The target is a PilZ domain-containing protein from Gammaproteobacteria, possibly a single domain of it: MRQHDRIAFRSMFRIRVHDAASGALIGYAADVSESGLKLRCDVLLEVDSLLDLRLRMRDREDRMRVAEVKMRCVWARENAQTGQYEAGLKLELPSVTFNELMNELRAGRRTPAPG

The starting design is a 75-residue minibinder: PEPGQRAIQQALLDLQEDLEDQLFELLVYFDTTMKDPAFKRAHSKGEQAATYAGMMAQKRGLLAAIAAVKRLRAQ

Backbone model:
Amino acid sequence: MRQHDRIAFRSMFRIRVHDAASGALIGYAADVSESGLKLRCDVLLEVDSLLDLRLRMRDREDRMRVAEVKMRCVWARENAQTGQYEAGLKLELPSVTFNELMNELRAGRRTPAPG
Amino acid sequence: PEPGQRAIQQALLDLQEDLEDQLFELLVYFDTTMKDPAFKRAHSKGEQAATYAGMMAQKRGLLAAIAAVKRLRAQ
Repeated sequence: MRQHDRIAFRSMFRIRVHDAASGALIGYAADVSESGLKLRCDVLLEVDSLLDLRLRMRDREDRMRVAEVKMRCVWARENAQTGQYEAGLKLELPSVTFNELMNELRAGRRTPAPG
Repeated sequence: PEPGQRAIQQALLDLQEDLEDQLFELLVYFDTTMKDPAFKRAHSKGEQAATYAGMMAQKRGLLAAIAAVKRLRAQ
């Protein structure tokens, strides 16, 4: 059953997901909602683990936007078709920078600026 | 660290991130293609398997390139 409150963004933006402490790339967001994201990655995350993450995205004006979040892994699975893993991550705490990132994603979907 | 070394390390990091982004876009493209009903209708099972095999070869190549850049950065 789909979560009712999830706004599925089919991102035209690439959102890189990094471990906040090490800076290492963990993966990329596939779906983003007000409460979390779906992660595509090369490792199987442990369910219930807490992650301190930094999300990096360039907006439609090519400016780097950064969101700092604490998220809990609520599910994880293998995508046999691509050989990657997927994980559902949910915000553990509210994040102002995540809300700002979401606003940029919404703006980018509606009216891409011409060059 | 010397300024020249810092510039080389930054260039290697930039290259690594570019390759990582290319891999991501490739996998999105392939996942979309392999699930597309029009693609499935237009191609035999053998052709679909060949496309999948080509995708895996490209993925392996990008992963190898990323690993090589990571080794250079670790030096």

The target site is rich in arginine. Its strands carry R16, Y28, R40, R56, N79, Q84 and E86, and its loops carry R14, L25, A80, Q81 and T82. On binder helix 1, the acids E17, E20, D21, E25 and D31 pair with the arginines, while F24 lies against target R14 and Y28, and L27 against target Q84. From helix 3, binder Y52 and K59 hydrogen bond to the backbone of target Q81 and T82, respectively.

All structures here are computed, and every statement about binding is a prediction drawn from them, not a measurement. Edits are always to the binder, and each variant is compared with the working design, the best one so far.

The first variant, L63K, gives a predicted gain and becomes the working design. The leucine on helix 3 has no steady contact with the target, whereas the lysine forms a salt bridge with target D42. A long, positive side chain probably helps by reaching an acid that leucine cannot use.

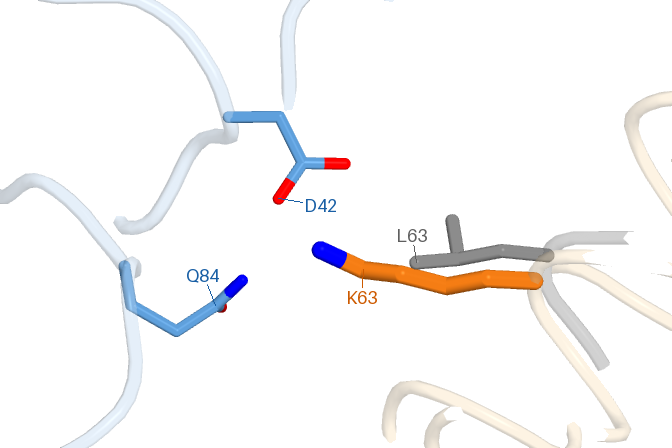
L63K beside target D42 and Q84, with the old side chain in gray, the new one in orange and target residues in blue. In every panel, a dashed line is a polar contact in that particular model; some don't hold up in repeat predictions, and the text doesn't count them.

K59Y causes a large predicted loss. The lysine donates a hydrogen bond to the backbone of target T82, and with tyrosine there the binder cannot be placed reliably. A bulky, rigid ring may fit poorly beside this loop.

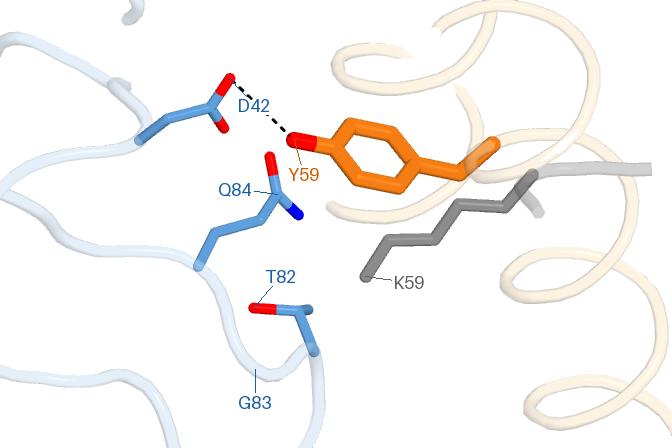
K59Y with target D42, T82, G83 and Q84.

With F24H+K59R, predicted binding is sharply reduced. The edits alter the ring resting on target R14 and Y28 and the side chain bonded to target T82, and no dependable complex emerges. Keeping a ring at 24 and a positive charge at 59 is evidently not enough, though this pair cannot show which edit is responsible.

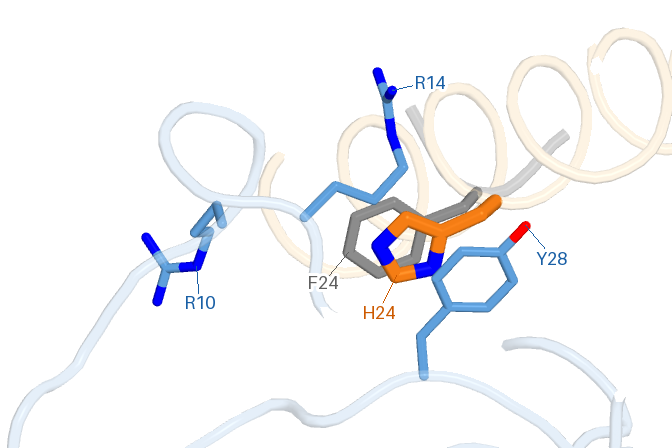
F24H near target R10, R14 and Y28.

E17D brings a large predicted loss. The glutamate on helix 1 lies against target R16 and forms salt bridges with R16 and R56. Aspartate keeps the charge but is one methylene shorter, so it may be unable to span these arginines. The variant's placement is too uncertain to confirm that.

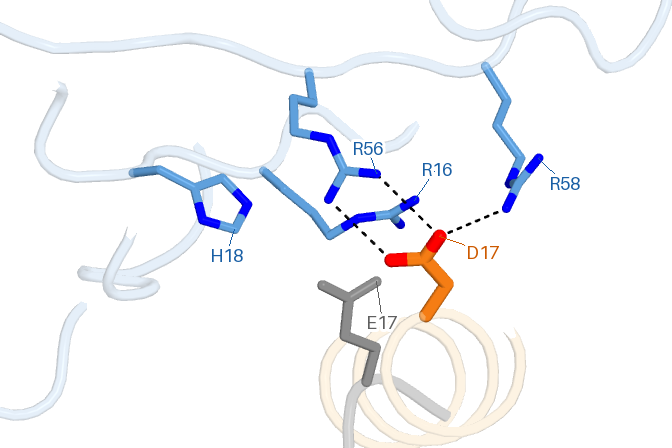
E17D among target R16, H18, R56 and R58.

For D21W+F30P, predicted binding is greatly reduced, and the binder finds no convincing position. Binder D21 pairs with target R14 and R16 and hydrogen bonds to Y28, while binder F30 only grazes target T82. Tryptophan removes a well-connected acid and proline can disrupt helix 1, so either edit could account for the result.

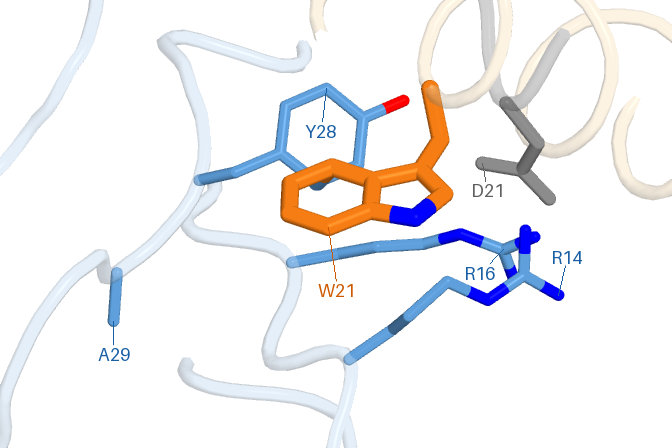
D21W with target R14, R16, Y28 and A29.

F24H+F30I yields a large predicted gain, and both edits join L63K in the working design. Histidine keeps the ring's packing against target R14 and Y28. Isoleucine settles against target T82, which phenylalanine only brushed, and binder L27 now meets T82 too. The gain comes despite binder D31 moving near the like-charged target E86.

A closer fit around T82 is a plausible cause, but neither edit is tested alone. Since H24 is accommodated here, suspicion for the earlier F24H+K59R result leans toward the arginine.

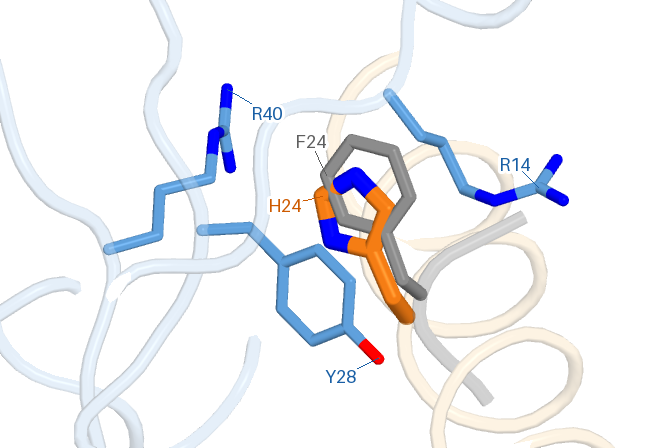
F24H alongside target R14, Y28 and R40.

E17Q reduces predicted binding. Glutamine is about as long as glutamate but neutral, and it keeps no steady target contact. The salt bridges to target R16 and R56 go, along with the packing and backbone hydrogen bond to R16. Charge appears to be what holds this residue against the arginines.

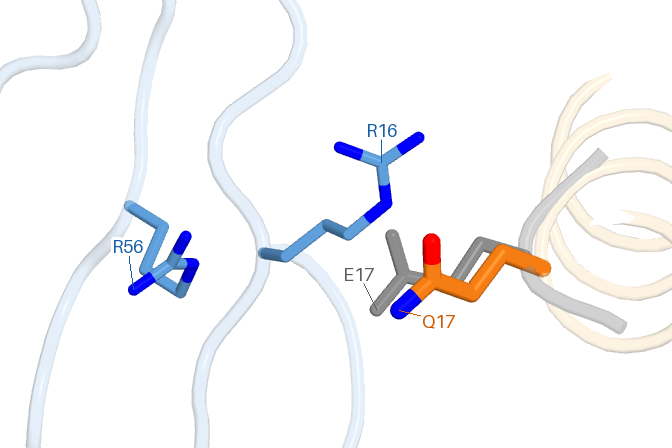
E17Q facing target R16 and R56.

D21E produces a large predicted loss. Glutamate still lies against target R14 and pairs with it, but loses the salt bridge to target R16 and the hydrogen bonds to Y28. Binder E17 also gives up its backbone hydrogen bond to R16. The shorter aspartate seems to put its carboxylate just where this whole network can form.

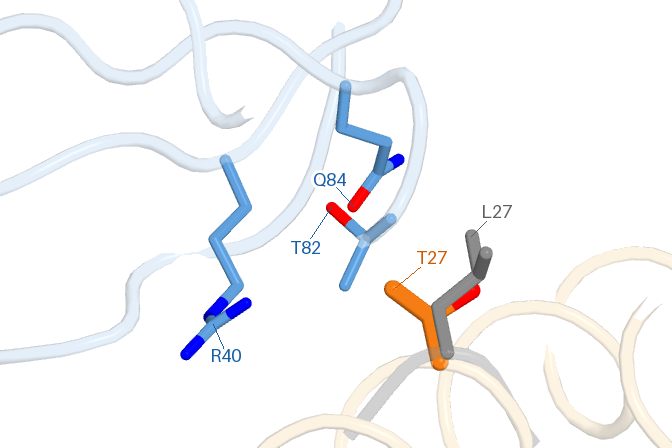
L27T with target R40, T82 and Q84.

Correction on order: the variant L27T+K35L, made from the same working design and preceding D21E in the series, gives a predicted loss. Threonine still touches target T82 and Q84, though it offers less nonpolar surface. Leucine at 35 rests on target Q81, where lysine only skimmed N79 and Q81, and binder D31 loses its hydrogen bond to target N79. The smaller side chain or the missing bond could each contribute.

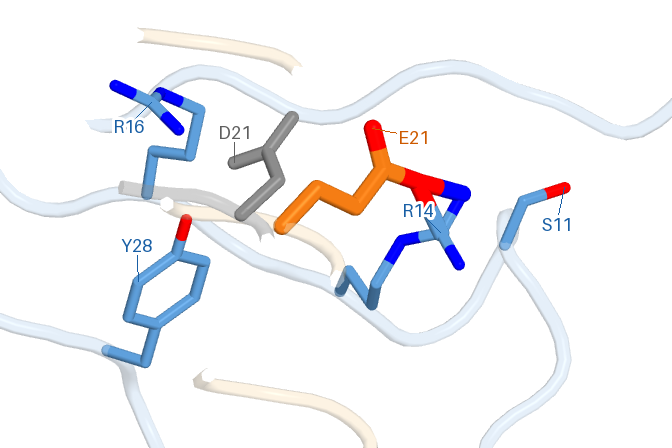
D21E with target S11, R14, R16 and Y28.

With E17K, the predicted loss is large. A positive side chain replaces the acid that links target R16 and R56, and no reliable bound arrangement remains. Repulsion from these arginines is the likely reason it fares worse than neutral glutamine.

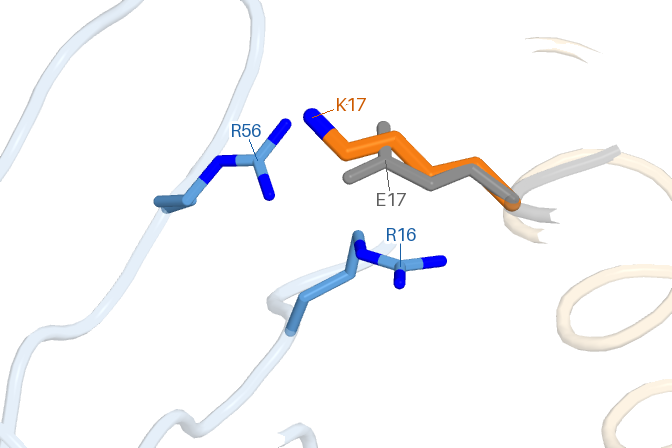
E17K laid onto the earlier design's pose, with target R16 and R56.

K59H greatly reduces predicted binding. Histidine loses the hydrogen bond to the backbone of target T82 and makes no lasting contact in its place, and binder D31 stops packing against T82. As with tyrosine, a ring at this position may disturb how the binder sits along the loop.

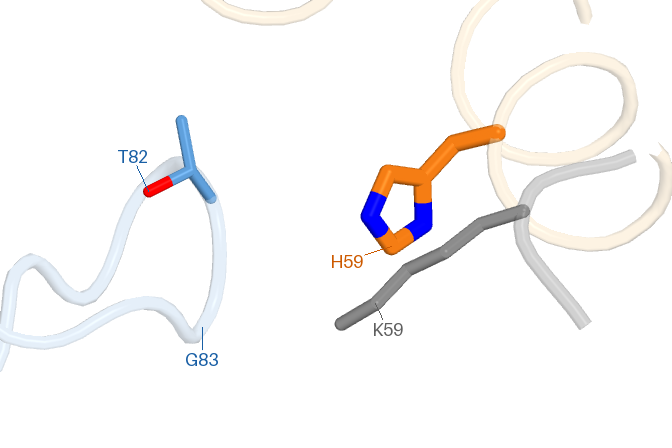
K59H next to target T82 and G83.

Y52Q+K59T improves predicted binding, and the pair is carried into the working design. Glutamine keeps the hydrogen bond to the backbone of target Q81 without tyrosine's packing. Threonine has no steady target contact, and binder D31 again leaves target T82, but binder M56 now packs against that residue.

The lysine's hydrogen bond is therefore dispensable in this setting, so its loss alone is a poor explanation for K59H. A small residue at 59 may let M56 approach where larger replacements do not, although the contribution of Y52Q cannot be separated.

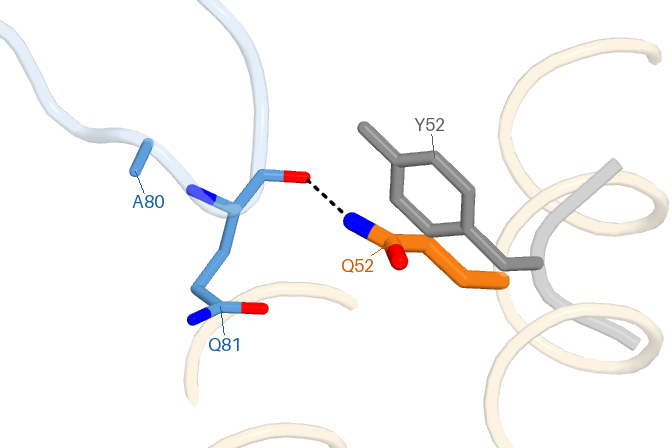
Y52Q beside target A80 and Q81.

E17P results in a predicted loss. Proline makes only glancing contact with target R16, giving up the backbone hydrogen bond and the salt bridges to R16 and R56. It may also strain the helix. The contacts do not explain why proline and glutamine cost less than aspartate did in an earlier working design.

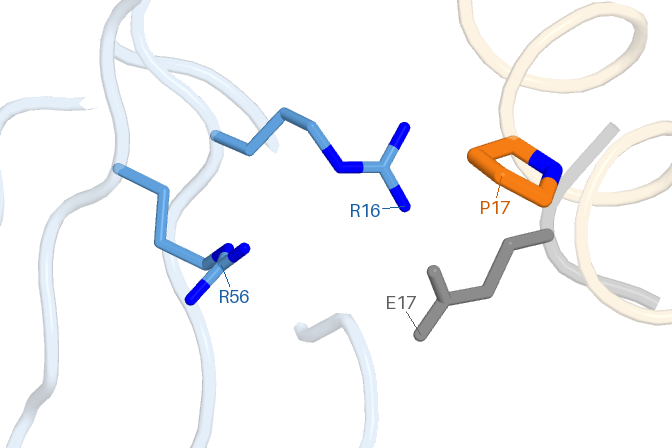
E17P with target R16 and R56.

Predicted binding falls steeply with E17K+D21Y, and the complex cannot be modeled with confidence. The original acids together engage target R14, R16, Y28 and R56. Replacing them with a positive charge and a bulky ring probably spoils the match to this basic patch. E17K was already very costly alone, so the tyrosine's share is unknown.

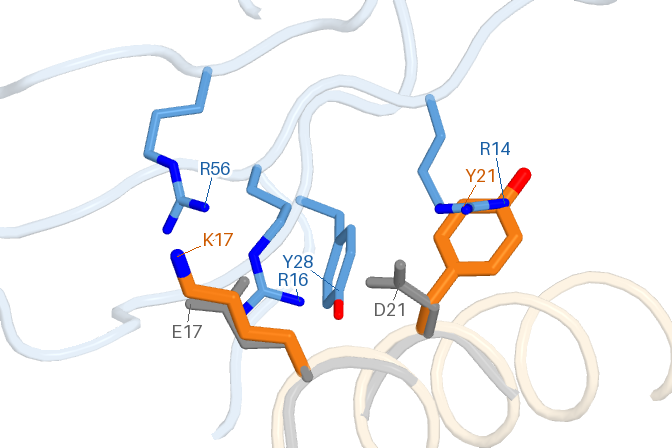
E17K+D21Y laid onto the earlier design's pose, with target R14, R16, Y28 and R56.

E20M+M56T leads to a large predicted loss. Methionine at 20 keeps the contact with target L25 and the backbone hydrogen bond to Y28, but cannot form the salt bridge to R16. Threonine at 56 trades packing on target T82 for a faint touch on Q81.

The binder also shifts. Its E17 moves onto target L25, losing its packing and backbone bond to R16 and its salt bridge to R56. New links from binder K63 to the target T82 backbone and from binder K70 to target D42 apparently do not compensate. Either edit could drive the shift.

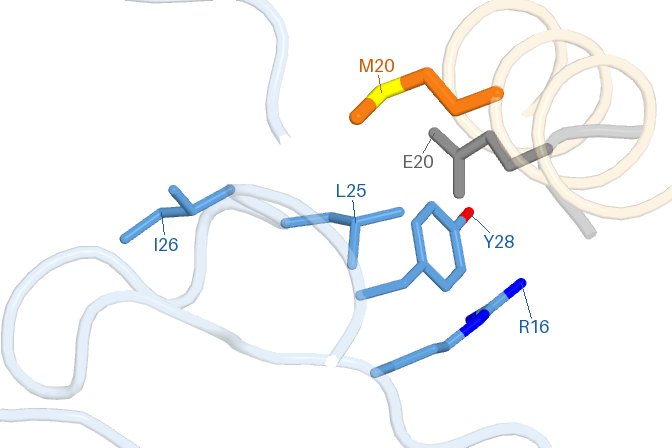
E20M among target R16, L25, I26 and Y28.

Under E17D+E20D, predicted binding is strongly reduced. Binder D17 holds target R16 but not R56, and binder D20 keeps target L25 and Y28 but no longer pairs with R16. Binder V28 also comes off target R40. The net charge is the same, which suggests that these positions need glutamate's reach.

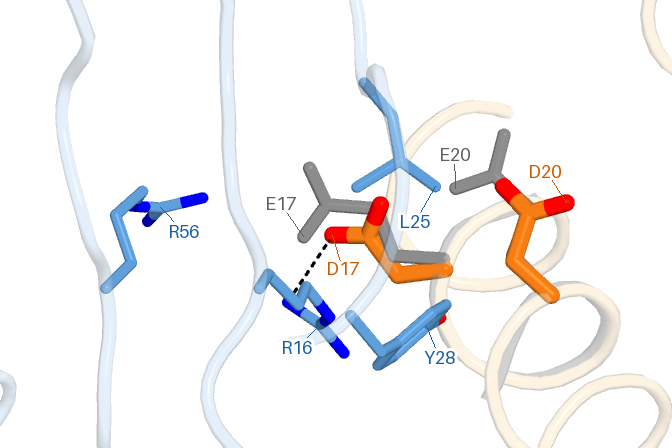
E17D+E20D with target R16, L25, Y28 and R56.

L27F leaves predicted binding about unchanged, and the working design keeps leucine. Phenylalanine lies against the same target residues, T82 and Q84, while binder V28 loses its contact with target R40. There seems to be room for a larger nonpolar group, with no net benefit.

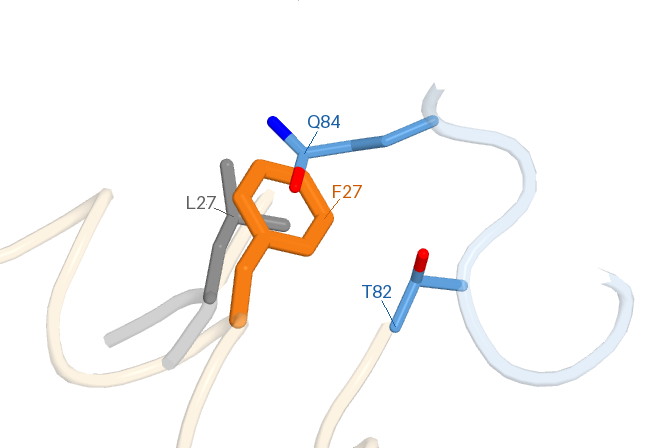
L27F against target T82 and Q84.

L27D+K35I gives a predicted loss. Aspartate stays against target Q84 and gains a hydrogen bond to it, plus a backbone hydrogen bond with R40, but no longer packs on T82. Isoleucine at 35 loses the lysine's contact with target Q81. The new polar bonds may not repay the lost packing and the cost of taking an acid out of water, though the edits are not tested separately.

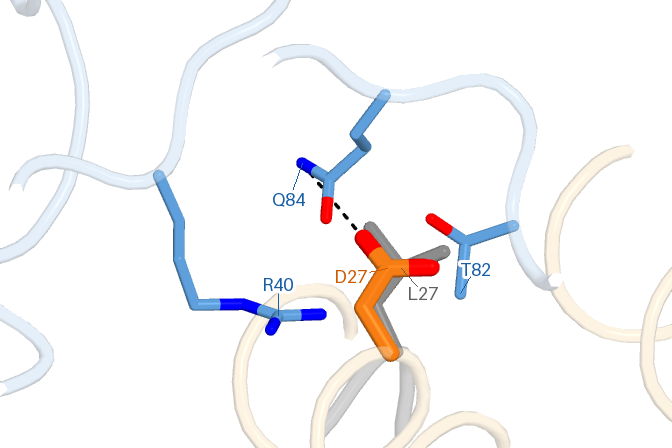
L27D near target R40, T82 and Q84.

Q52K makes essentially no difference to predicted binding and is not kept. Lysine preserves the hydrogen bond to the backbone of target Q81 and adds packing and further hydrogen bonding to that residue. The backbone bond, shared by tyrosine, glutamine and lysine, may be what matters most here.

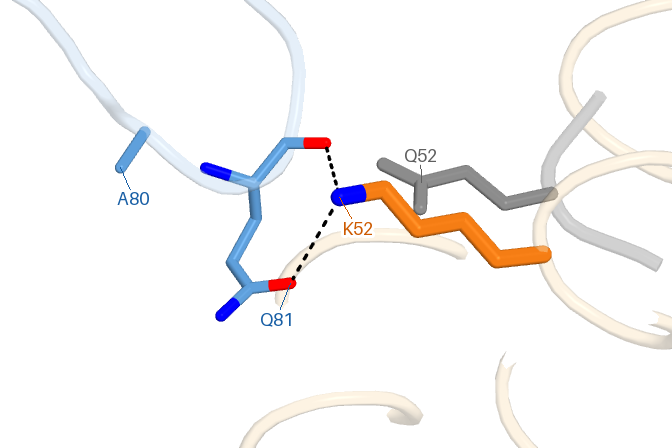
Q52K with target A80 and Q81.

The best design overall carries F24H+F30I+Y52Q+K59T+L63K, with a confidently modeled interface and a large predicted gain over the start: PEPGQRAIQQALLDLQEDLEDQLHELLVYIDTTMKDPAFKRAHSKGEQAATQAGMMAQTRGLKAAIAAVKRLRAQ

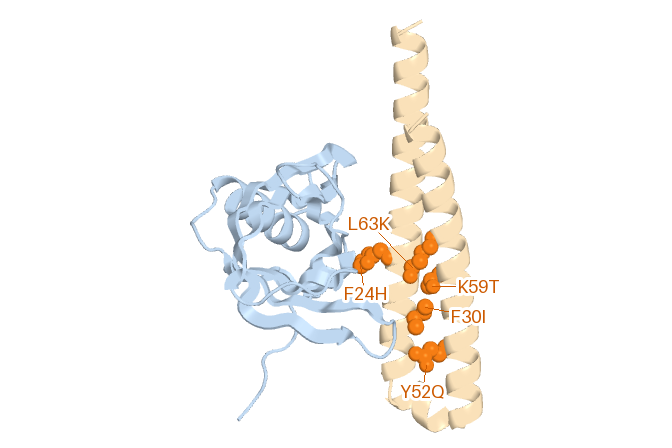
The final complex, with the target in pale blue, the binder in pale orange and side chains that differ from the start as orange spheres.

Above all, the predictions favor acids of specific length on binder helix 1, facing target R14, R16, Y28 and R56: glutamate at 17 and 20, and aspartate at 21. Binder E25 and D31 also pair with target R14 and R40, though neither is varied. A ring at binder position 24 covers target R14 and Y28, and histidine serves there in combination with I30.

Around target Q81, T82 and Q84, the predictions favor nonpolar packing from the binder: leucine or phenylalanine at 27, isoleucine at 30 and methionine at 56. They also favor a hydrogen bond donor at 52 together with a small threonine at 59. Much of this evidence comes from paired edits. Lysine at 63 gives a predicted gain on its own, although its salt bridge to target D42 does not persist in the final complex.

The changes to avoid, by these predictions, are neutralizing, reversing or resizing the central acids, putting proline in helix 1 and placing a ring at 59. Arginine at 59 and small polar residues at 27 also look unfavorable, with less certainty.